# A nanobody against terminal repeat-encoded protein

The target is terminal repeat-encoded protein: MEISNNKTNITLNLKSKEMEEKVSFTEQSFKKFVKKFKLECYKIWDTFEPKPVSSFGNDYWEYYDRKYDNNGYLSLRKFGITIERPSLECPYFYKFNKVKAQTFIYDCEKLLKEKGE

The starting nanobody, numbered sequentially rather than by an antibody scheme: QVQLQESGGGLVQPGGSLRLSCAASGSIADMIFLGWYRQPPGKQREWVATIDDDGDIDYADSVKGRFAISRDNAKNTVYLQMNDLKPEDTAVYYCNAPRYFKTSWGQGTQVTVSS

Co-folded model of the target and the binder:
């Protein structure tokens, strides 16, 4: 899974022709993924810091893509994500603005600090 | 909690060199990455360079080939060697150390490149 930025957004990309993909990590590969994701965020956003999820539609579970007039979706679980692109024509699977990136990283880091099962 | 303190700033002529240091109050060996940023007068803070815990390094295009980031885990210190300095490099330079849920920033050190 590739992580890229365009100065305003972070995008997740996979080499896949499917609408939806499920990505599983080991704990170590999840740590590396979160590190790479954070690195890109810190390059493009000033004063960036993770923050807890808000209920006002800024959550990372979904985003509306104006070009495709449809939502992309993201589900996070312990060391796995499911991502759905807004269209088969969309060249990326998921896109984050700053707030979605902040809340996504916060939840990823909660999973990394969890004790037990 | 890690406190960061930058030093090594100063006044230098164009084409000159400076070495910035960022001393950490605790171990930096476990930090996933450490970075240098700068805030030019009247502008937003911008990313300069990053070194991660695997030793992988990345630079902003504007400083590639002129600046070098390094770390010394035994001294808990990150360095920024700045060569061939230009007036547009004038800024307050900050180091940072992102951690779980939080980001630590230093207080900054002033670099002024002027004839």
């Amino acid at each position: 899974m590739e992580i890229s930025n365009n100065k305003t957004n972070i995008t997740l990309n996979l080499k896949s022709k499917e609408m939806e993909e499920k990505v599983s990590f080991t704990e170590q590969s999840f740590k590396k993924f979160v590190k790479k994701f954070k690195l890109e965020c810190y390059k493009i956003w000033d004063t960036f810091e993770p923050k807890p999820v808000s209920s006002f539609g800024n959550d990372y579970w979904e985003y509306y893509d104006r070009k495709y007039d449809n939502n992309g979706y993201l589900s996070l679980r312990k060391f796995g994500i499911t991502i759905e692109r807004p269209s088969l024509e969309c060249p990326y699977f998921y896109k984050f603005n700053k707030v979605k990136a902040q809340t996504f990283i916060y939840d990823c880091e909660k999973l990394l600090k969890e004790k037990g099962e | 909690q890690v406190q960061l303190q930058e030093s090594g700033g100063g006044l230098v002529q164009p084409g000159g060199s400076l070495r910035l240091s960022c001393a950490a109050s605790g171990s930096i060996a476990d930090m996933i990455f450490l970075g240098w940023y700068r805030q030019p007068p009247g502008k937003q803070r911008e990313w300069v360079a990053t070194i991660d815990d695997d030793g992988d390094i990345d630079y902003a295009d504007s400083v590639k080939g002129r600046f070098a980031i390094s770390r010394d885990n035994a001294k808990n210190t990150v360095y920024l060697q700045m060569n061939d300095l230009k007036p547009e490099d004038t800024a307050v330079y900050y180091c940072n150390a992102p951690r779980y849920f939080k980001t630590s920033w230093g207080q900054g050190t002033q670099v002024t490149v002027s004839s």

All structures and outcomes here are computed predictions, untested by experiment.

## The CDR2 and CDR3 loops

Swapped into the starting nanobody, the first parent sequence, the changes Thr50Met, Tyr100Trp and Lys102Tyr severely impair predicted binding. In the parent, Thr50 rests against target Leu39, Tyr100 lies along target Glu109, Leu112 and Lys113, and Lys102 grazes target Glu49 and Pro50. The variant cannot be placed reliably on the target, so no single change can be blamed.

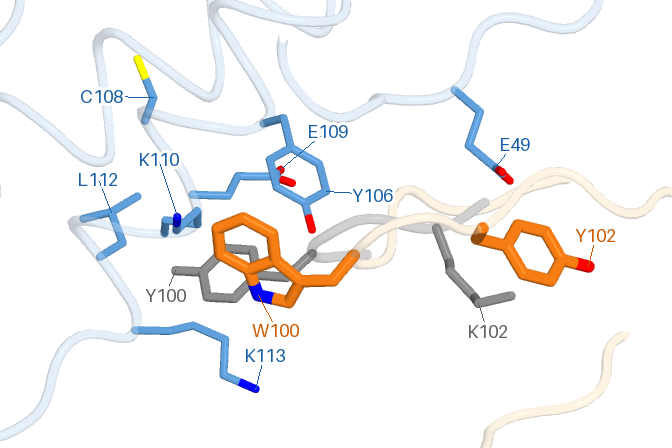
Tyr100Trp and Lys102Tyr laid onto the parent's pose near target Glu49, Glu109, Leu112 and Lys113, with old side chains gray, new ones orange and target residues blue. These views use one predicted model apiece and draw its polar contacts as dashes; some don't hold up in repeat predictions, and the text doesn't count them.

With Asp52Trp, predicted binding goes down sharply. Asp52, in CDR2, nestles against target Lys35 and forms a salt bridge with it, while the tryptophan variant has no dependable bound structure. Losing the charge and adding a bulky ring probably both hurt.

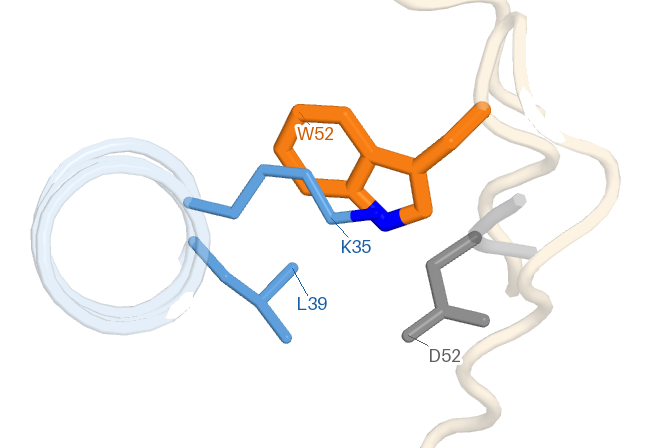
Asp52Trp with target Lys35 and Leu39.

A binder carrying Arg99Trp, Tyr100Phe and Lys102Ala is predicted to greatly underperform the parent sequence. Trp99 keeps the backbone hydrogen bond to target Lys38, but Phe100 no longer lies against target Lys113 and Ala102 makes no lasting contact. Binder Thr103 also loses its hydrogen bonds to target Phe48 and Glu49, suggesting that the changes together unsettle CDR3.

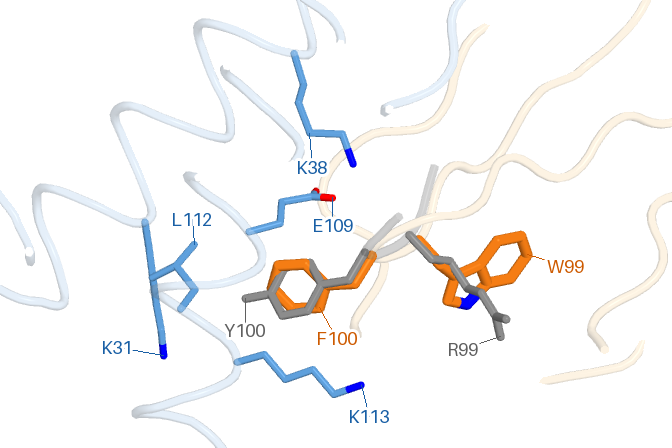
Tyr100Phe and Arg99Trp with target Lys38, Glu109, Leu112 and Lys113.

The variant combining Thr50Arg, Asp52Glu and Asp54Ser is expected to bind far less strongly than the parent sequence. It yields no trustworthy complex. Asp52 and Asp54 both pair with target Lys35 in the parent, so lengthening one acid, removing the other and adding a positive charge nearby may spoil that arrangement.

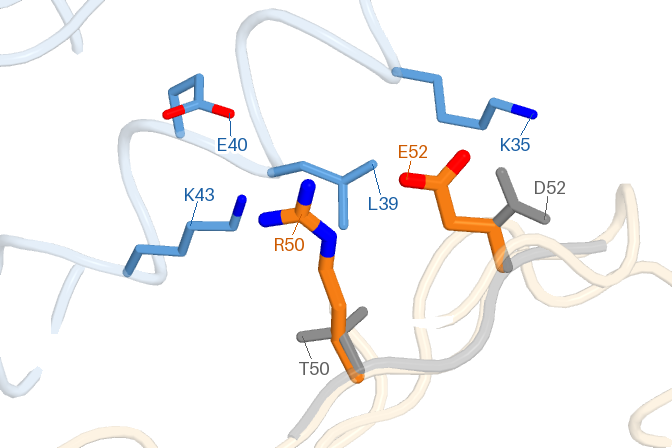
Thr50Arg and Asp52Glu laid onto the parent's pose, with target Lys35, Leu39, Glu40 and Lys43.

Introduced alone, Asp52Ser impairs predicted binding. Serine only brushes target Lys35, and the salt bridge disappears. Since even a small polar replacement falls short, the aspartate's charge appears to matter.

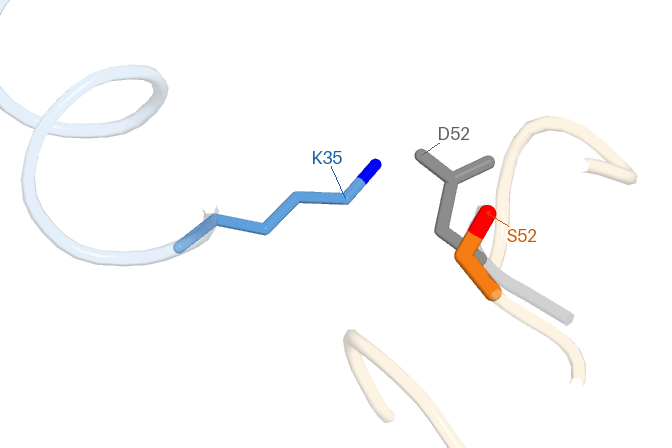
Asp52Ser with target Lys35.

## The middle of CDR3

With Phe101Glu, modelled binding goes down. The phenylalanine ring sits among target Tyr106, Glu109, Lys110 and Lys113, and its backbone hydrogen-bonds to Glu109. Glutamate holds none of these contacts, and the binder repositions, bringing its Asp58 near the like-charged target Glu40. Despite the lysines, this patch seems to suit a ring, which can lie against their hydrocarbon stems.

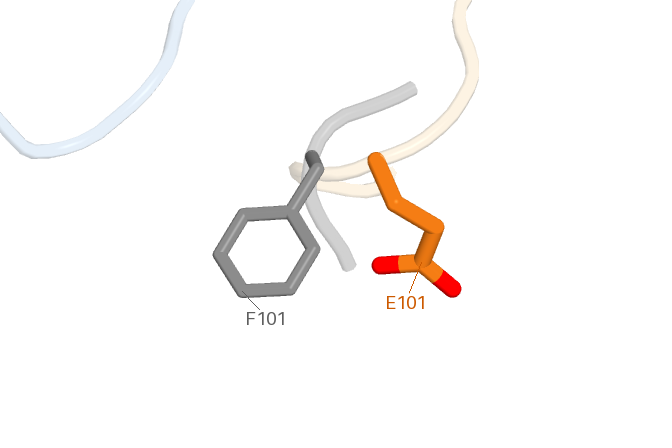
Phe101Glu with the parent laid onto the new pose, where no target residue is close enough to be drawn.

Carrying Tyr100His, the binder is predicted to fall far short of the parent sequence. The smaller, more polar histidine merely skims target Pro50 and Glu109, giving up Leu112 and Lys113. Binder Arg99 and Phe101 lose their backbone hydrogen bonds too, so the tyrosine may help seat the whole loop.

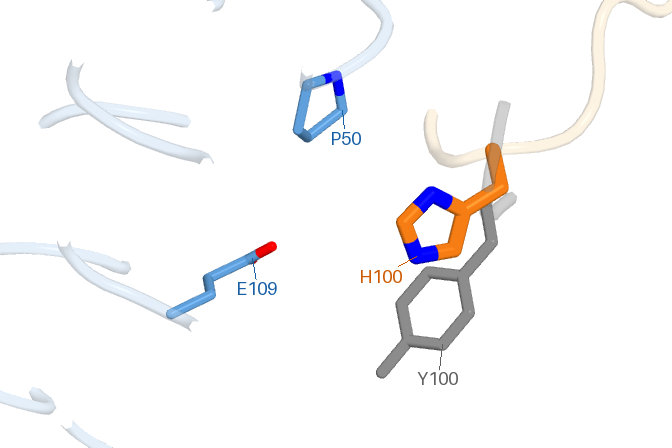
Tyr100His with target Pro50 and Glu109, the parent laid onto the new pose.

The Arg99Glu variant is expected to bind more strongly than the parent sequence, and replaces it. Both residues hydrogen-bond to target Lys38 through the backbone, so direct contacts do not explain the gain. A plausible reason is that this lysine-rich surface prefers a nearby negative charge to a positive one.

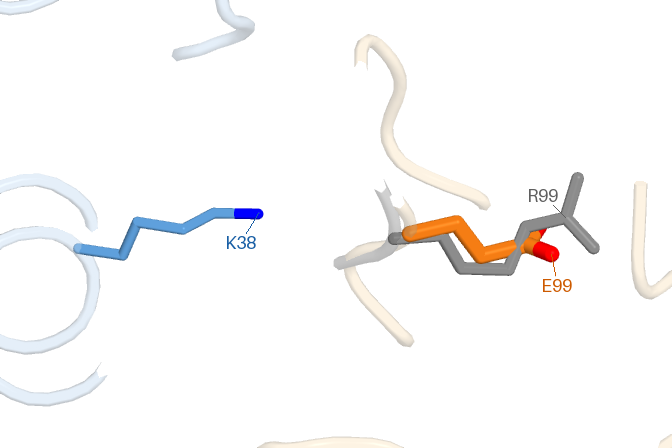
Arg99Glu with target Lys38.

## Around target Tyr42 and Lys35

Swapped in together, Ala29Ser, Pro98Leu and Thr103Ser boost predicted binding, and all are carried forward. Position 29, in CDR1, stays clear of the target, and Leu98 leans on target Tyr42 as proline did. Ser103 still touches Tyr42 but gives up hydrogen bonds to it and to target Phe48, while adding a further hydrogen bond to target Glu49.

Elsewhere, the binder's framework Arg45 engages target Asp46, its Phe33 moves from target Lys38 and Tyr42 toward Lys35, and its Asp58 loses a salt bridge to target Lys43. The credit cannot be divided among the changes.

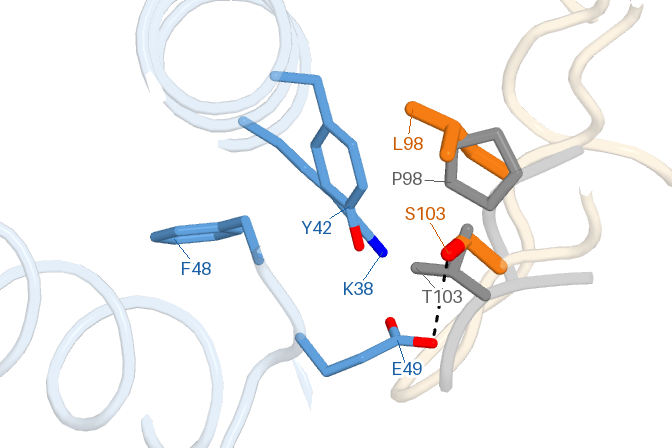
Thr103Ser and Pro98Leu with target Lys38, Tyr42, Phe48 and Glu49.

With Asp53Thr, computed binding drops steeply. In the current parent, Asp53 forms salt bridges with target Lys31 and Lys35, whereas neutral threonine only grazes Lys35. New salt bridges from binder Asp30 and Asp58 to target Lys113 and Lys43 evidently do not compensate.

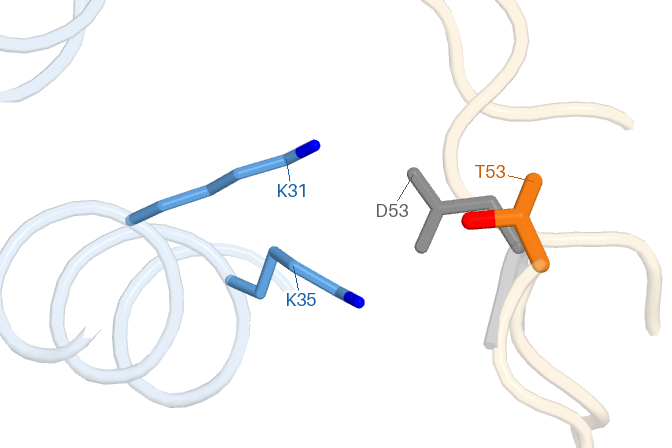
Asp53Thr with target Lys31 and Lys35.

A binder carrying Ile32Leu, in CDR1, is predicted to outperform the parent sequence and takes its place. Isoleucine presses against target Lys35, while leucine lightly touches target Lys31, Lys35, Lys38 and Glu109. These looser contacts do not readily account for the improvement.

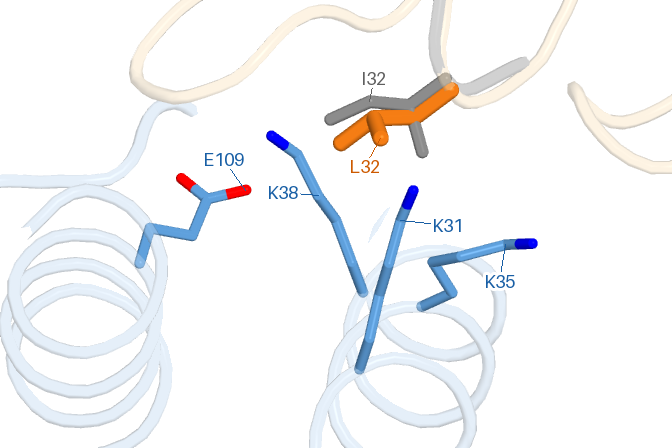
Ile32Leu with target Lys31, Lys35, Lys38 and Glu109.

The Ser103Tyr variant is expected to bind much more weakly than the parent sequence. The ring reaches target Tyr42, Asp46, Thr47 and Phe48, but the hydrogen bonds to target Glu49 vanish. The binder moves, parting its Arg45 from target Asp46 and its Asp53 from target Lys31. A large side chain here seems to gain contact at the expense of the overall fit.

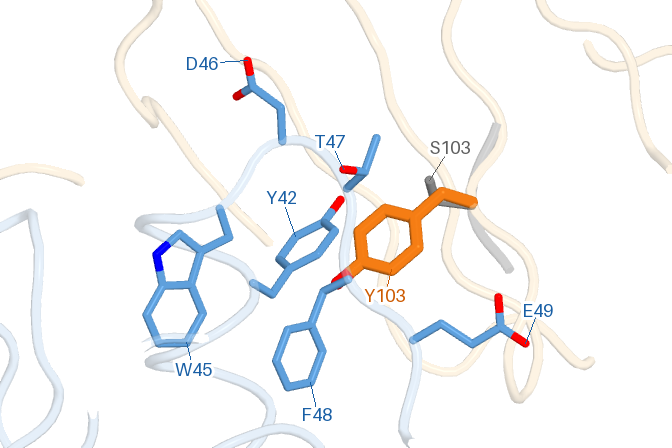
Ser103Tyr with target Tyr42, Asp46, Thr47, Phe48 and Glu49, the parent laid onto the new pose.

## CDR3 and its neighbours

Placed in the parent sequence, the Glu99Arg reversal greatly impairs predicted binding. The backbone hydrogen bond to target Lys38 persists, and binder Leu32 even settles closer to target Lys35. Glutamate thus beats arginine in both backgrounds, which supports an electrostatic explanation.

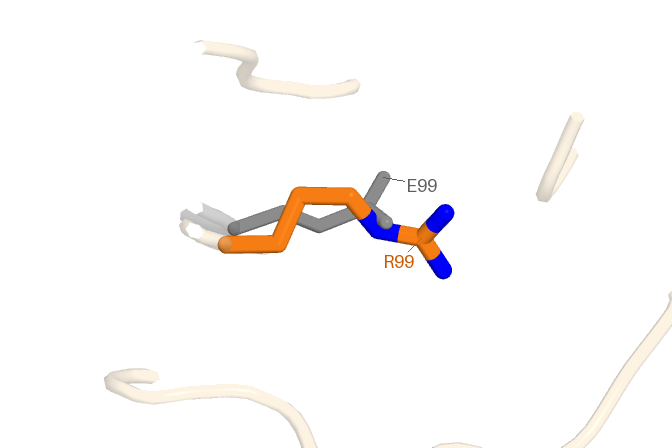
Glu99Arg, with no target residue close enough to be drawn.

With Phe101Ile, Lys102Gln and Ser103Asn, modelled binding falls a long way, and the binder sits differently. Ile101 keeps target Lys113 and gains a backbone hydrogen bond to target Lys38, but leaves the rest of the phenylalanine's patch. Gln102 only brushes Lys38, and Asn103 hydrogen-bonds to target Tyr42 instead of Glu49. Any of these could contribute.

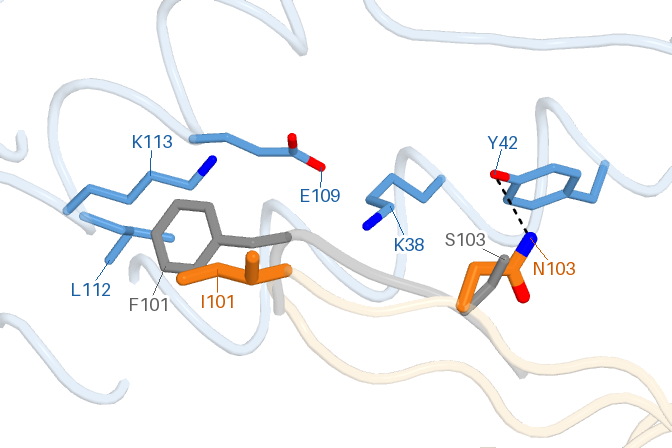
Phe101Ile and Ser103Asn with target Lys38, Tyr42, Glu109, Leu112 and Lys113, the parent laid onto the new pose.

Carrying Lys102Arg, the binder roughly matches the parent sequence in predicted binding, and the change is not kept. Both side chains are long and positive, and both make only glancing contact with target Lys38, Tyr42, Glu49 and Pro50.

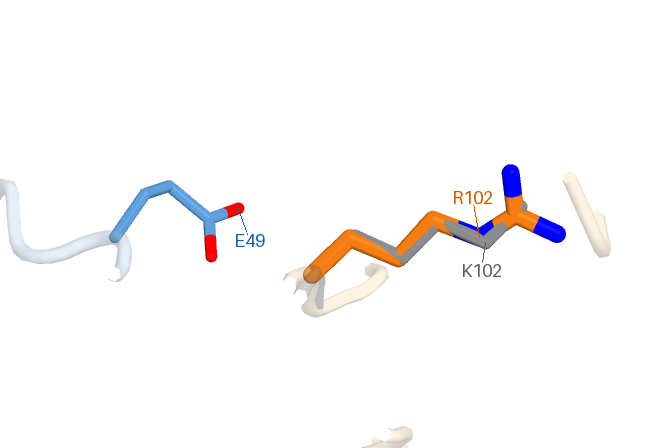
Lys102Arg with target Glu49.

The variant with Leu32Ile, Leu98Ala and Lys102Arg is expected to bind less strongly than the parent sequence. Ile32 returns to target Lys35, Ala98 scarcely reaches target Tyr42, and Arg102 just skims target Glu49. The binder's framework Tyr37 and Arg45 lose their hold on target Tyr42 and Asp46. Lys102Arg alone makes little difference, so suspicion falls on undoing Ile32Leu, shrinking Leu98, or both.

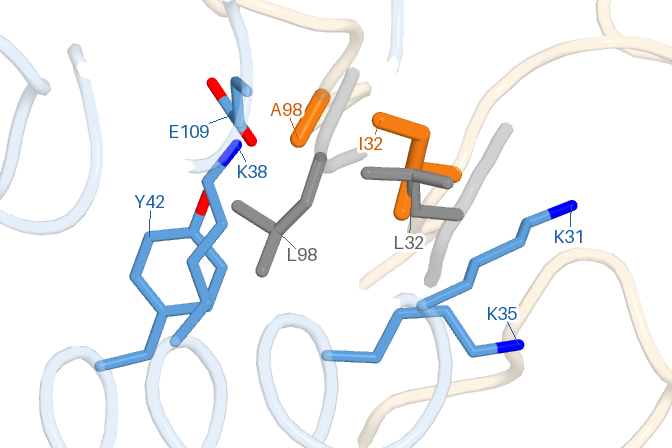
Leu32Ile and Leu98Ala with target Lys31, Lys35, Lys38, Tyr42 and Glu109.

Made together, Asp53Ile, Leu98Ile and Ser103Arg severely weaken predicted binding. Ile53 forfeits the salt bridges to target Lys31 and Lys35, while Ile98 stays against target Tyr42. Arg103 hydrogen-bonds to the backbone of Tyr42 rather than to target Glu49, and the binder realigns. This echoes the earlier results of removing the acid at 53 and enlarging 103, though neither is isolated here.

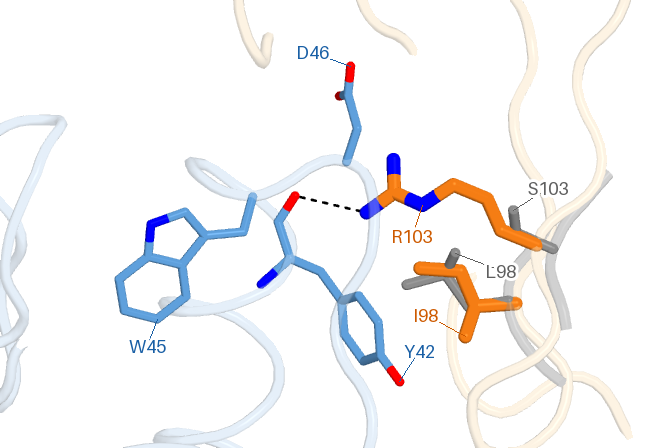
Ser103Arg and Leu98Ile with target Tyr42, Trp45 and Asp46, the parent laid onto the new pose.

## The whole interface

The best design carries Ala29Ser, Ile32Leu, Pro98Leu, Arg99Glu and Thr103Ser. It is predicted to bind far better than the starting nanobody, with a confidently modelled interface.

Its sequence is: QVQLQESGGGLVQPGGSLRLSCAASGSISDMLFLGWYRQPPGKQREWVATIDDDGDIDYADSVKGRFAISRDNAKNTVYLQMNDLKPEDTAVYYCNALEYFKSSWGQGTQVTVSS

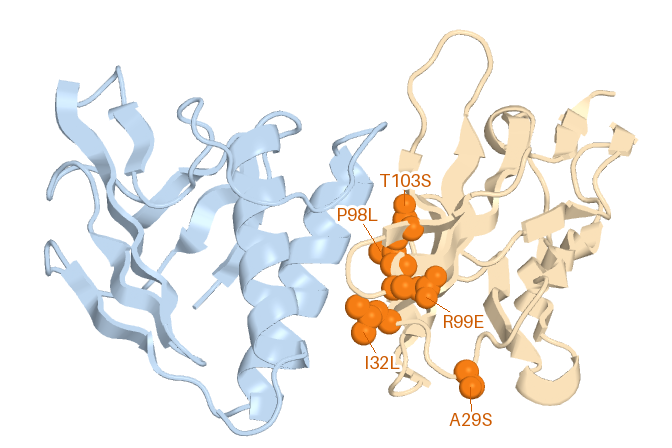
The final complex, with the target pale blue, the binder pale orange and side chains that differ from the start as orange spheres.

The predictions favor a binder that meets the target's lysines with acids. Aspartates at 52 and 53 pair with target Lys35, the latter also with Lys31, and Asp54 joins them, though it is never changed alone. Glutamate is preferred to arginine at 99. At 100 and 101, the predictions instead favor tyrosine and phenylalanine, whose rings cover the target helix from Tyr106 to Lys113.

Around target Tyr42, the favored combination is leucine at 98 and a small hydroxyl-bearing residue at 103 that can hydrogen-bond to target Glu49. Leucine is preferred to isoleucine at 32, and 102 accepts lysine or arginine. Binder Phe33, Tyr37, Arg45, Trp47 and Thr50 complete the interface, with their individual importance untested.

What the predictions disfavor is removing the acid at 52 or 53, a positive charge at 99, histidine at 100, an acid at 101, and a bulky side chain at 103.